The target is a GerMN domain-containing protein from Cohnella cholangitidis.

Target sequence: MGCCQGALEQLILGPQNSKDLHAVLTSDMKIEKLTPLADTVNVSLKHSDWEPKALVPAEMMEALVLTLTEATGLPQVRVVMNGDDSFLDSEQRSYDRPVTRPAYVNTLSR

Starting minibinder: SNLMVLVFSATDKSGNEFLALITIEDGKPTARLFPRDPDAPQSEKDVNELAEKVMDLAEEIAAHL

In silico complex, binder last:
């Protein structure tokens, strides 16, 4: 059963169904739209309880960036949250431009 | 092929914080550590010990898929 190409396409679409990304994001947050364009995956998020001026947890945003860059193979993520294309996280970082996947320290595979 | 991506917070013995990225592709797990403060001094020994613990978790998860 040769399903490698189709399974890869299903993995890219998985966050659109919220299954794999739900393990990273809280149940309050869903991907509304995910659009790869050039070196950037553009994602529109909906967060049911997020209020304007509330700060998004920085660790959650970091995890989101890692998840999306891993799932898409693209090096950058552009995030819009409830229509806000310049929101801040809890460490005062602005998401008004693409965010680059950070480097890693150690990799193990068995 | 199936891909699962999991991200956990992790802290080494020195108190340095990481995000642990676990990927399981077709049942084969990989673990990677991403420092939350890349400028903080890191102990290679402490980071490697953390990485082994994260990899043990990744293998346990993969075994139950």
């Amino acid at each position: 059963m040769g399903c490698c190409q189709g399974a890869l396409e299903q993995l890219i679409l998985g966050p659109q169904n919220s299954k794999d990304l739900h393990a990273v994001l809280t149940s309050d947050m869903k991907i509304e739209k995910l659009t790869p364009l050039a070196d950037t995956v553009n994602v529109s998020l909906k967060h049911s309880d997020w209020e304007p001026k509330a700060l998004v947890p920085a660790e959650m945003m970091e995890a989101l960036v890692l998840t999306l860059t891993e799932a898409t193979g693209l090096p950058q993520v552009r995030v819009v949250m409830n229509g806000d294309d310049s929101f801040l996280d809890s460490e005062q970082r602005s998401y008004d431009r693409p965010v680059t996947r950070p480097a890693y320290v150690n990799t193990l595979s068995r | 092929s199936n891909l699962m991506v999991l991200v956990f917070s992790a802290t080494d013995k020195s108190g340095n914080e990481f995000l642990a990225l676990i990927t399981i592709e077709d049942g084969k797990p990989t673990a990677r550590l991403f420092p939350r403060d890349p400028d903080a001094p890191q102990s290679e020994k402490d980071v490697n010990e953390l990485a082994e613990k994260v990899m043990d978790l990744a293998e346990e998860i993969a075994a139950h898929l």

All structures and binding effects here are computed, and only experiments could confirm them.

The first design mutates Phe8 to Tyr and Ala51 to Leu, and is predicted to bind better. On strand 1, Phe8 had no steady partner, whereas tyrosine hydrogen-bonds to the backbone of target Pro15 and lies against target Leu21, His22 and Ala23. On the binder's helix, Leu51 adds target Thr107 to alanine's contacts with Asn106 and Leu108. Either could explain the gain, and both enter the current lead.

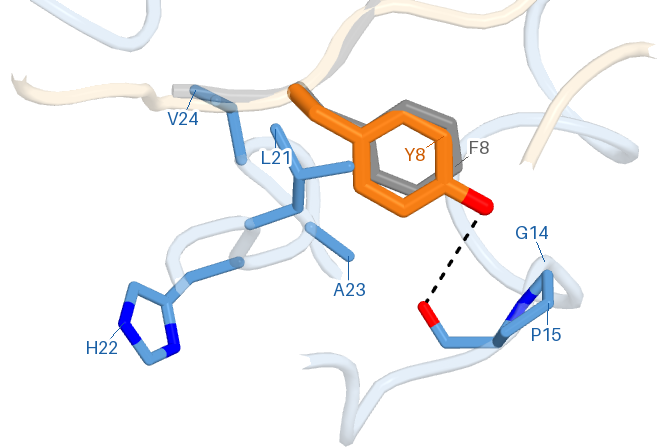
Phe8 (gray, overlaid on the new pose) to Tyr (orange), with target Pro15, Leu21, His22 and Ala23 in blue. These views use one predicted model apiece and draw its polar contacts as dashes; the text counts only contacts that most of the models share.

Combining Tyr8 to Leu, Arg36 to Ala and Val54 to Ala makes predicted binding much worse. Leu8 has no hydroxyl for target Pro15, and Ala54 only grazes target Leu21. Removing the loop arginine erases salt bridges to target Glu59, Glu62 and Glu91, probably a costly loss at such an acidic patch.

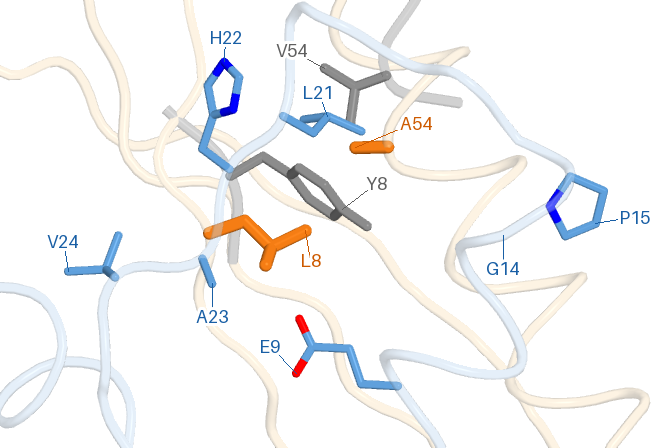
Tyr8 to Leu and Val54 to Ala, with target Pro15, Leu21 and His22.

A design with Ala10 to Asn and Leu21 to Phe is predicted to bind much worse. Ala10 sat at the interface's fringe, and binder Leu21, on strand 2, rested against target Glu70. The ring may be too bulky there, but the complex cannot be modelled reliably enough to tell.

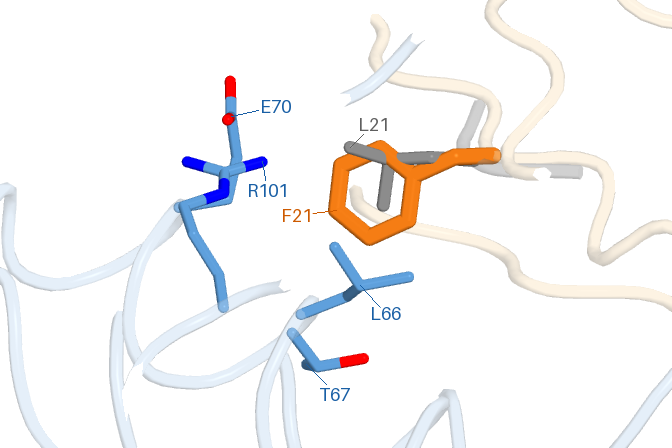
Binder Leu21 to Phe, with target Leu66, Thr67, Glu70 and Arg101.

Mutating Leu6 to His and Ala31 to Val leaves predicted binding about the same, so neither is kept. His6 trades contact with target Leu11 for a hydrogen bond to Gln10. Position 31, on strand 3, holds target Thr107 and Leu108 through its backbone, which valine can do too.

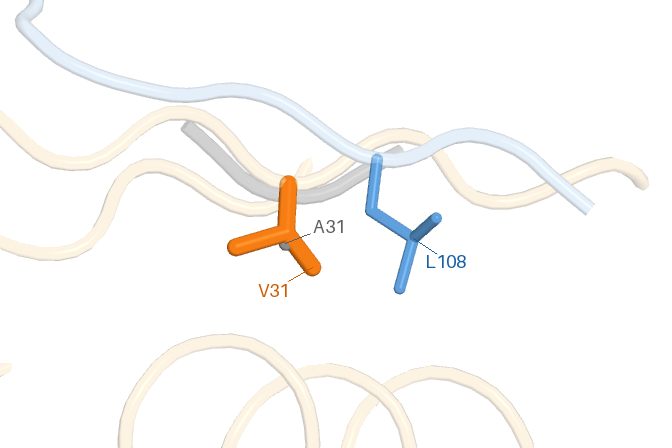
Ala31 to Val, beside target Leu108.

With Leu19 to Lys, Lys28 to Tyr and Pro35 to Ile, the design is predicted to bind much worse. Lys19 gains a salt bridge to target Glu62 but puts a charge beside hydrophobic Leu66, where shedding water may cost more than the bridge repays. Tyr28 loses a marginal contact with target Arg110, while Ile35 still meets target Val105.

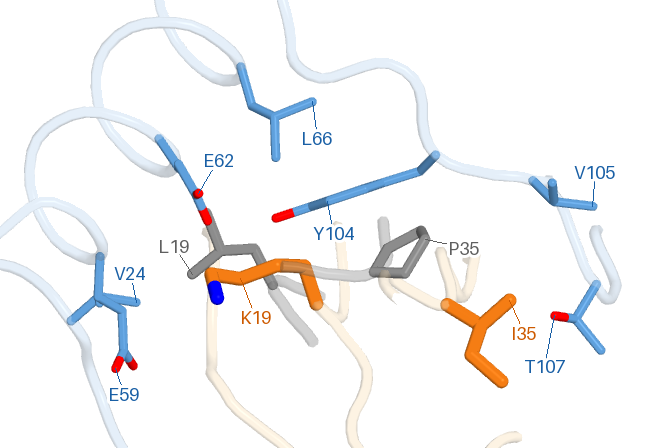
Leu19 to Lys and Pro35 to Ile, with target Glu59, Glu62, Leu66 and Val105.

Ala31 to Ile, Leu51 to His and Glu52 to Ala together give much worse predicted binding. The binder shifts, losing position 31's backbone bonds, Leu51's packing along target Asn106 to Leu108, and Glu52's salt bridge to target Arg110. All three mutations face the target's terminal strand, so the blame is hard to divide.

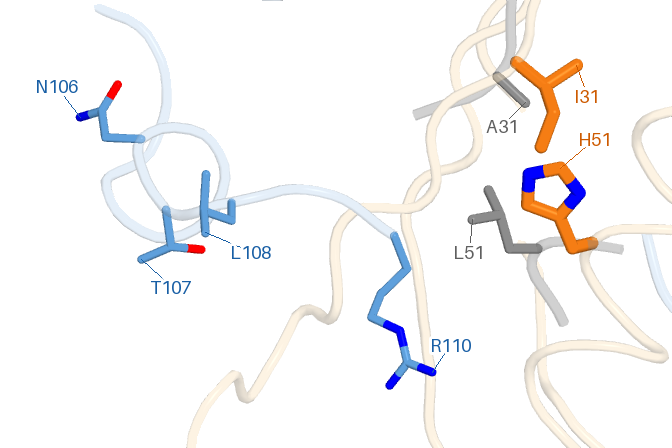
Leu51 to His and Ala31 to Ile, with target Asn106, Thr107, Leu108 and Arg110.

Changing Leu21 to Lys and Leu51 to Gln is predicted to make binding much worse. These binder leucines covered target Glu70 and the terminal strand, respectively. Their nonpolar surface may matter more than a possible lysine–glutamate pair, though no trustworthy binding mode emerges to check this.

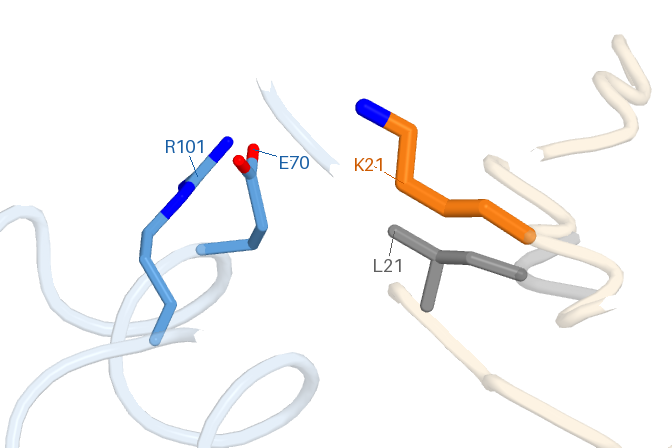
Binder Leu21 to Lys, with target Glu70 and Arg101.

The design carrying Glu52 to Ser and Leu57 to Phe, both on the helix, is predicted to bind better. Phe57 keeps leucine's contacts with target Pro15 and Leu21 and also reaches Ser18, while Ser52 gives up the salt bridge to target Arg110. The ring's broader coverage of the target loop plausibly outweighs that loss. Both mutations pass into the current lead.

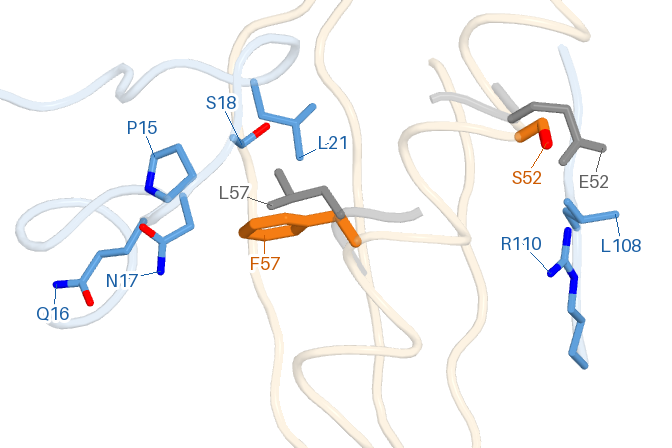
Leu57 to Phe and Glu52 to Ser, with target Pro15, Ser18, Leu21 and Arg110.

After Leu6 to Tyr and Pro35 to Val, predicted binding is essentially unchanged, and the current lead stays. Tyr6 rests on target Gln10 as leucine did, and Val35 only brushes target Val105, where proline sat snugly. Both positions seem to allow some variety.

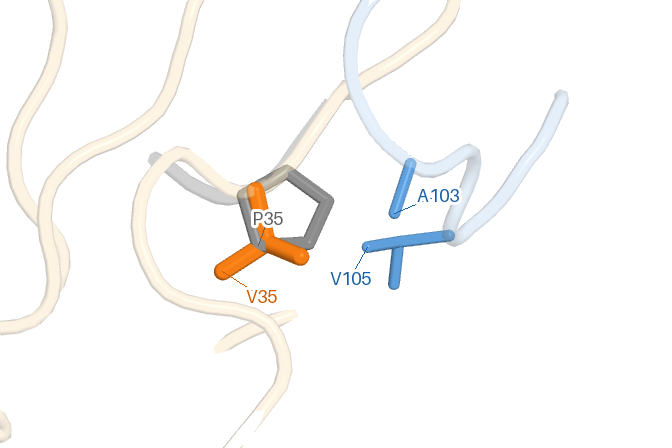
Pro35 to Val, with target Ala103 and Val105.

Pairing Gln42 to Tyr with Asn48 to Glu yields a design predicted to bind worse. Gln42, in a loop, hardly reached the target, so the likelier cause is on the helix. There Asn48 hydrogen-bonded to target Asn106, and glutamate, which lacks the amide donor, finds no lasting partner.

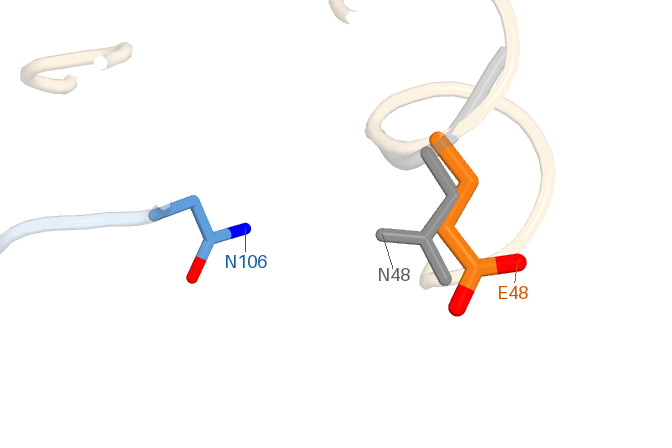
Asn48 to Glu, beside target Asn106.

The next design makes Pro29 to Val, Leu33 to Gln and Ser52 to Glu, and is predicted to bind better. Unlike proline, Val29 has a backbone NH, and it pairs with the backbone of target Arg110, extending the sheet shared by the two proteins. Glu52 restores the salt bridge to that arginine, while Gln33 retains the backbone bonds to target Val105 and Asn106. Their separate effects are unresolved, and all three join the current lead.

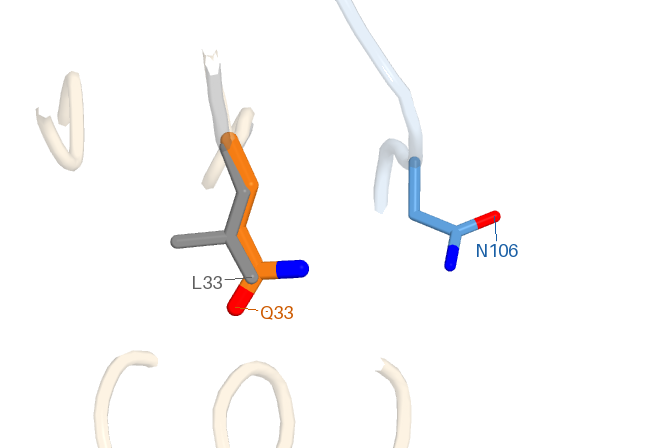
Leu33 to Gln, beside target Asn106.

With Glu17 to Pro and Ser43 to Asp, predicted binding is much worse. The contacts explain little, since neither new residue holds the target and a likely repulsion between Glu17 and target Glu59 actually disappears. Proline may distort the binder's own strand 2.

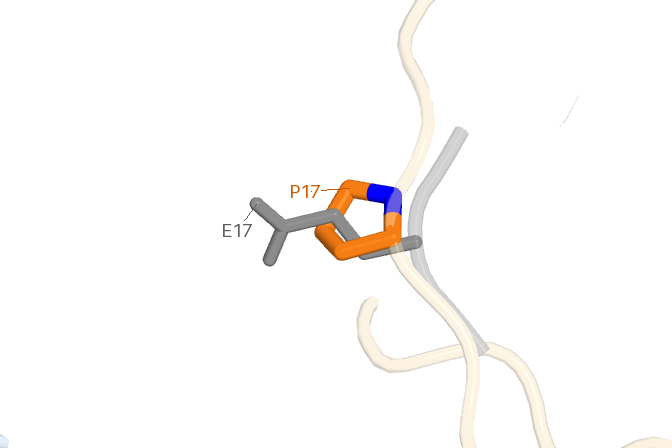
Glu17 to Pro, with no target residue near enough to draw.

Mutating Val54 to Gly and Phe57 to Leu gives a design predicted to bind worse. Leu57 keeps target Leu21 but lets go of Pro15 and Ser18, consistent with a preference for the ring. Position 54 makes little contact either way, although glycine could loosen the helix.

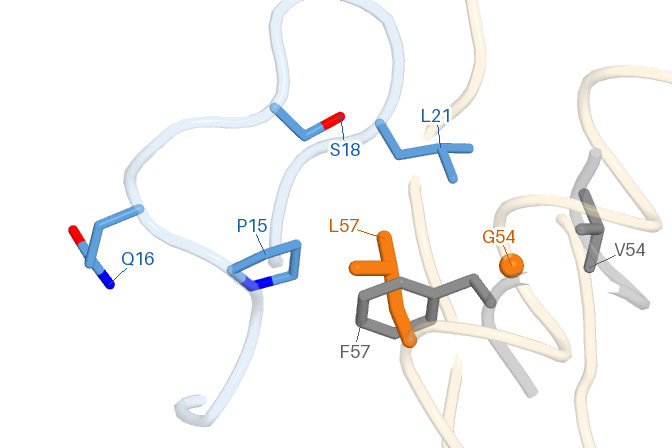
Phe57 to Leu and Val54 to Gly, with target Pro15, Ser18 and Leu21.

Arg36 to Pro, together with Glu52 to Asp, makes predicted binding much worse. Asp52 still bridges to target Arg110, but Pro36 abandons target Glu59 and the salt bridges to Glu62 and Glu91. Suspicion again falls on losing the arginine, though it is never mutated alone.

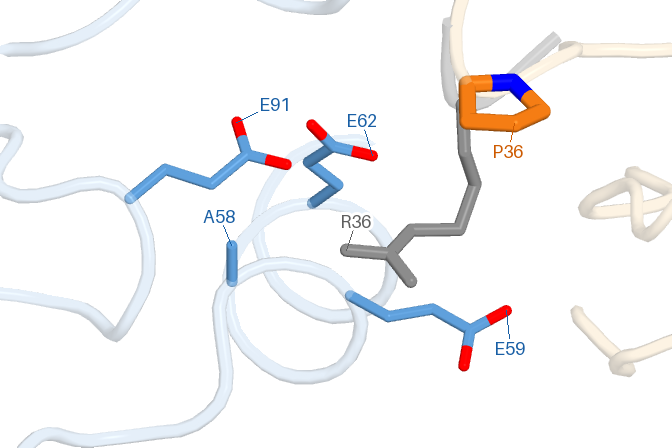
Arg36 to Pro, with target Glu59, Glu62 and Glu91.

A design combining Val7 to Leu, Lys28 to Tyr and Leu51 to Phe is predicted to bind much worse. The binder moves: position 7 leaves target Leu11 and Ala63 for Val24, and position 51 slides along the terminal strand toward target Arg110. Binder Gln33 now pairs with target Leu108, suggesting that the added bulk pushes the strands out of register. Tyr28 makes no stable contact.

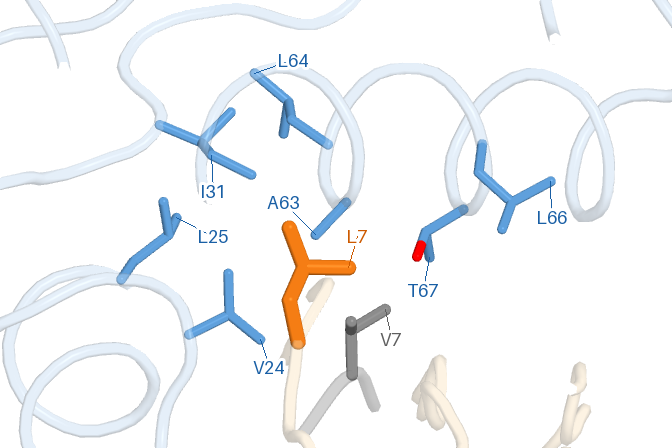
Val7 to Leu, with target Val24, Ala63 and Thr67.

Changing Val5 to Pro and Phe34 to Tyr is predicted to make binding worse. Tyr34 keeps phenylalanine's neighbours, whereas Pro5 exchanges target Thr67 for Ala7 and removes a backbone NH from strand 1. Proline is the more obvious suspect, but the new hydroxyl could also carry a cost.

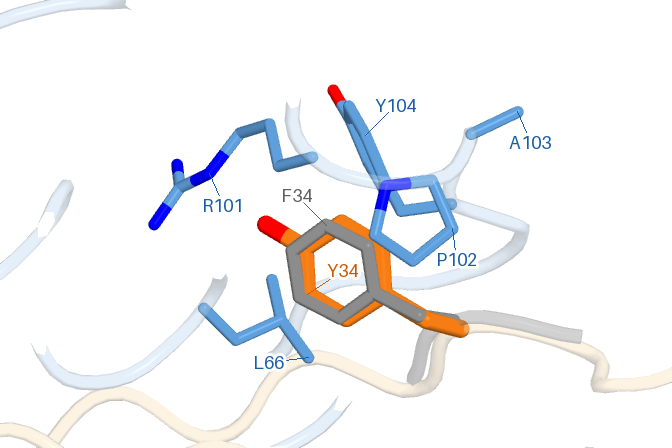
Phe34 to Tyr, with target Leu66, Pro102, Ala103 and Tyr104.

The best design overall carries Phe8 to Tyr, Pro29 to Val, Leu33 to Gln, Ala51 to Leu and Leu57 to Phe, and is predicted to bind much better than the start.

Its sequence: SNLMVLVYSATDKSGNEFLALITIEDGKVTARQFPRDPDAPQSEKDVNELLEKVMDFAEEIAAHL

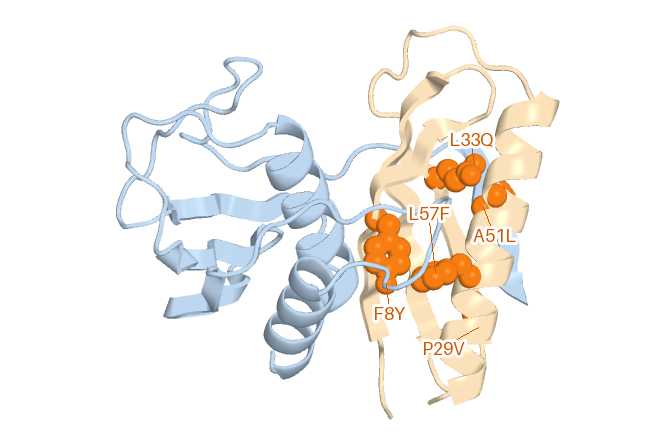
The final complex, with the target pale blue, the binder pale orange and side chains that differ from the start as orange spheres.

The predictions favor a binder whose strand 3 pairs with target Val105 to Arg110 through the backbones of positions 29, 31 and 33. The binder's helix supports this with an amide at 48 for target Asn106, a leucine at 51, and an apparently optional acid at 52 for target Arg110. At the target loop around Pro15, they favor binder aromatics: a hydrogen-bonding Tyr8 and a broad Phe57. Against the target's helices they favor nonpolar binder residues, namely Val5, Val7, Leu19, Leu21 and Phe34, with Arg36 serving the acidic patch at target Glu62 and Glu91.

Binder positions 6 and 35 look tolerant. Because the mutations come in groups, the cautions are inferences, but the predictions argue against proline at 5, 17 or 29, lysine at 19 or 21, polar or aromatic replacements for Leu51, and giving up Arg36.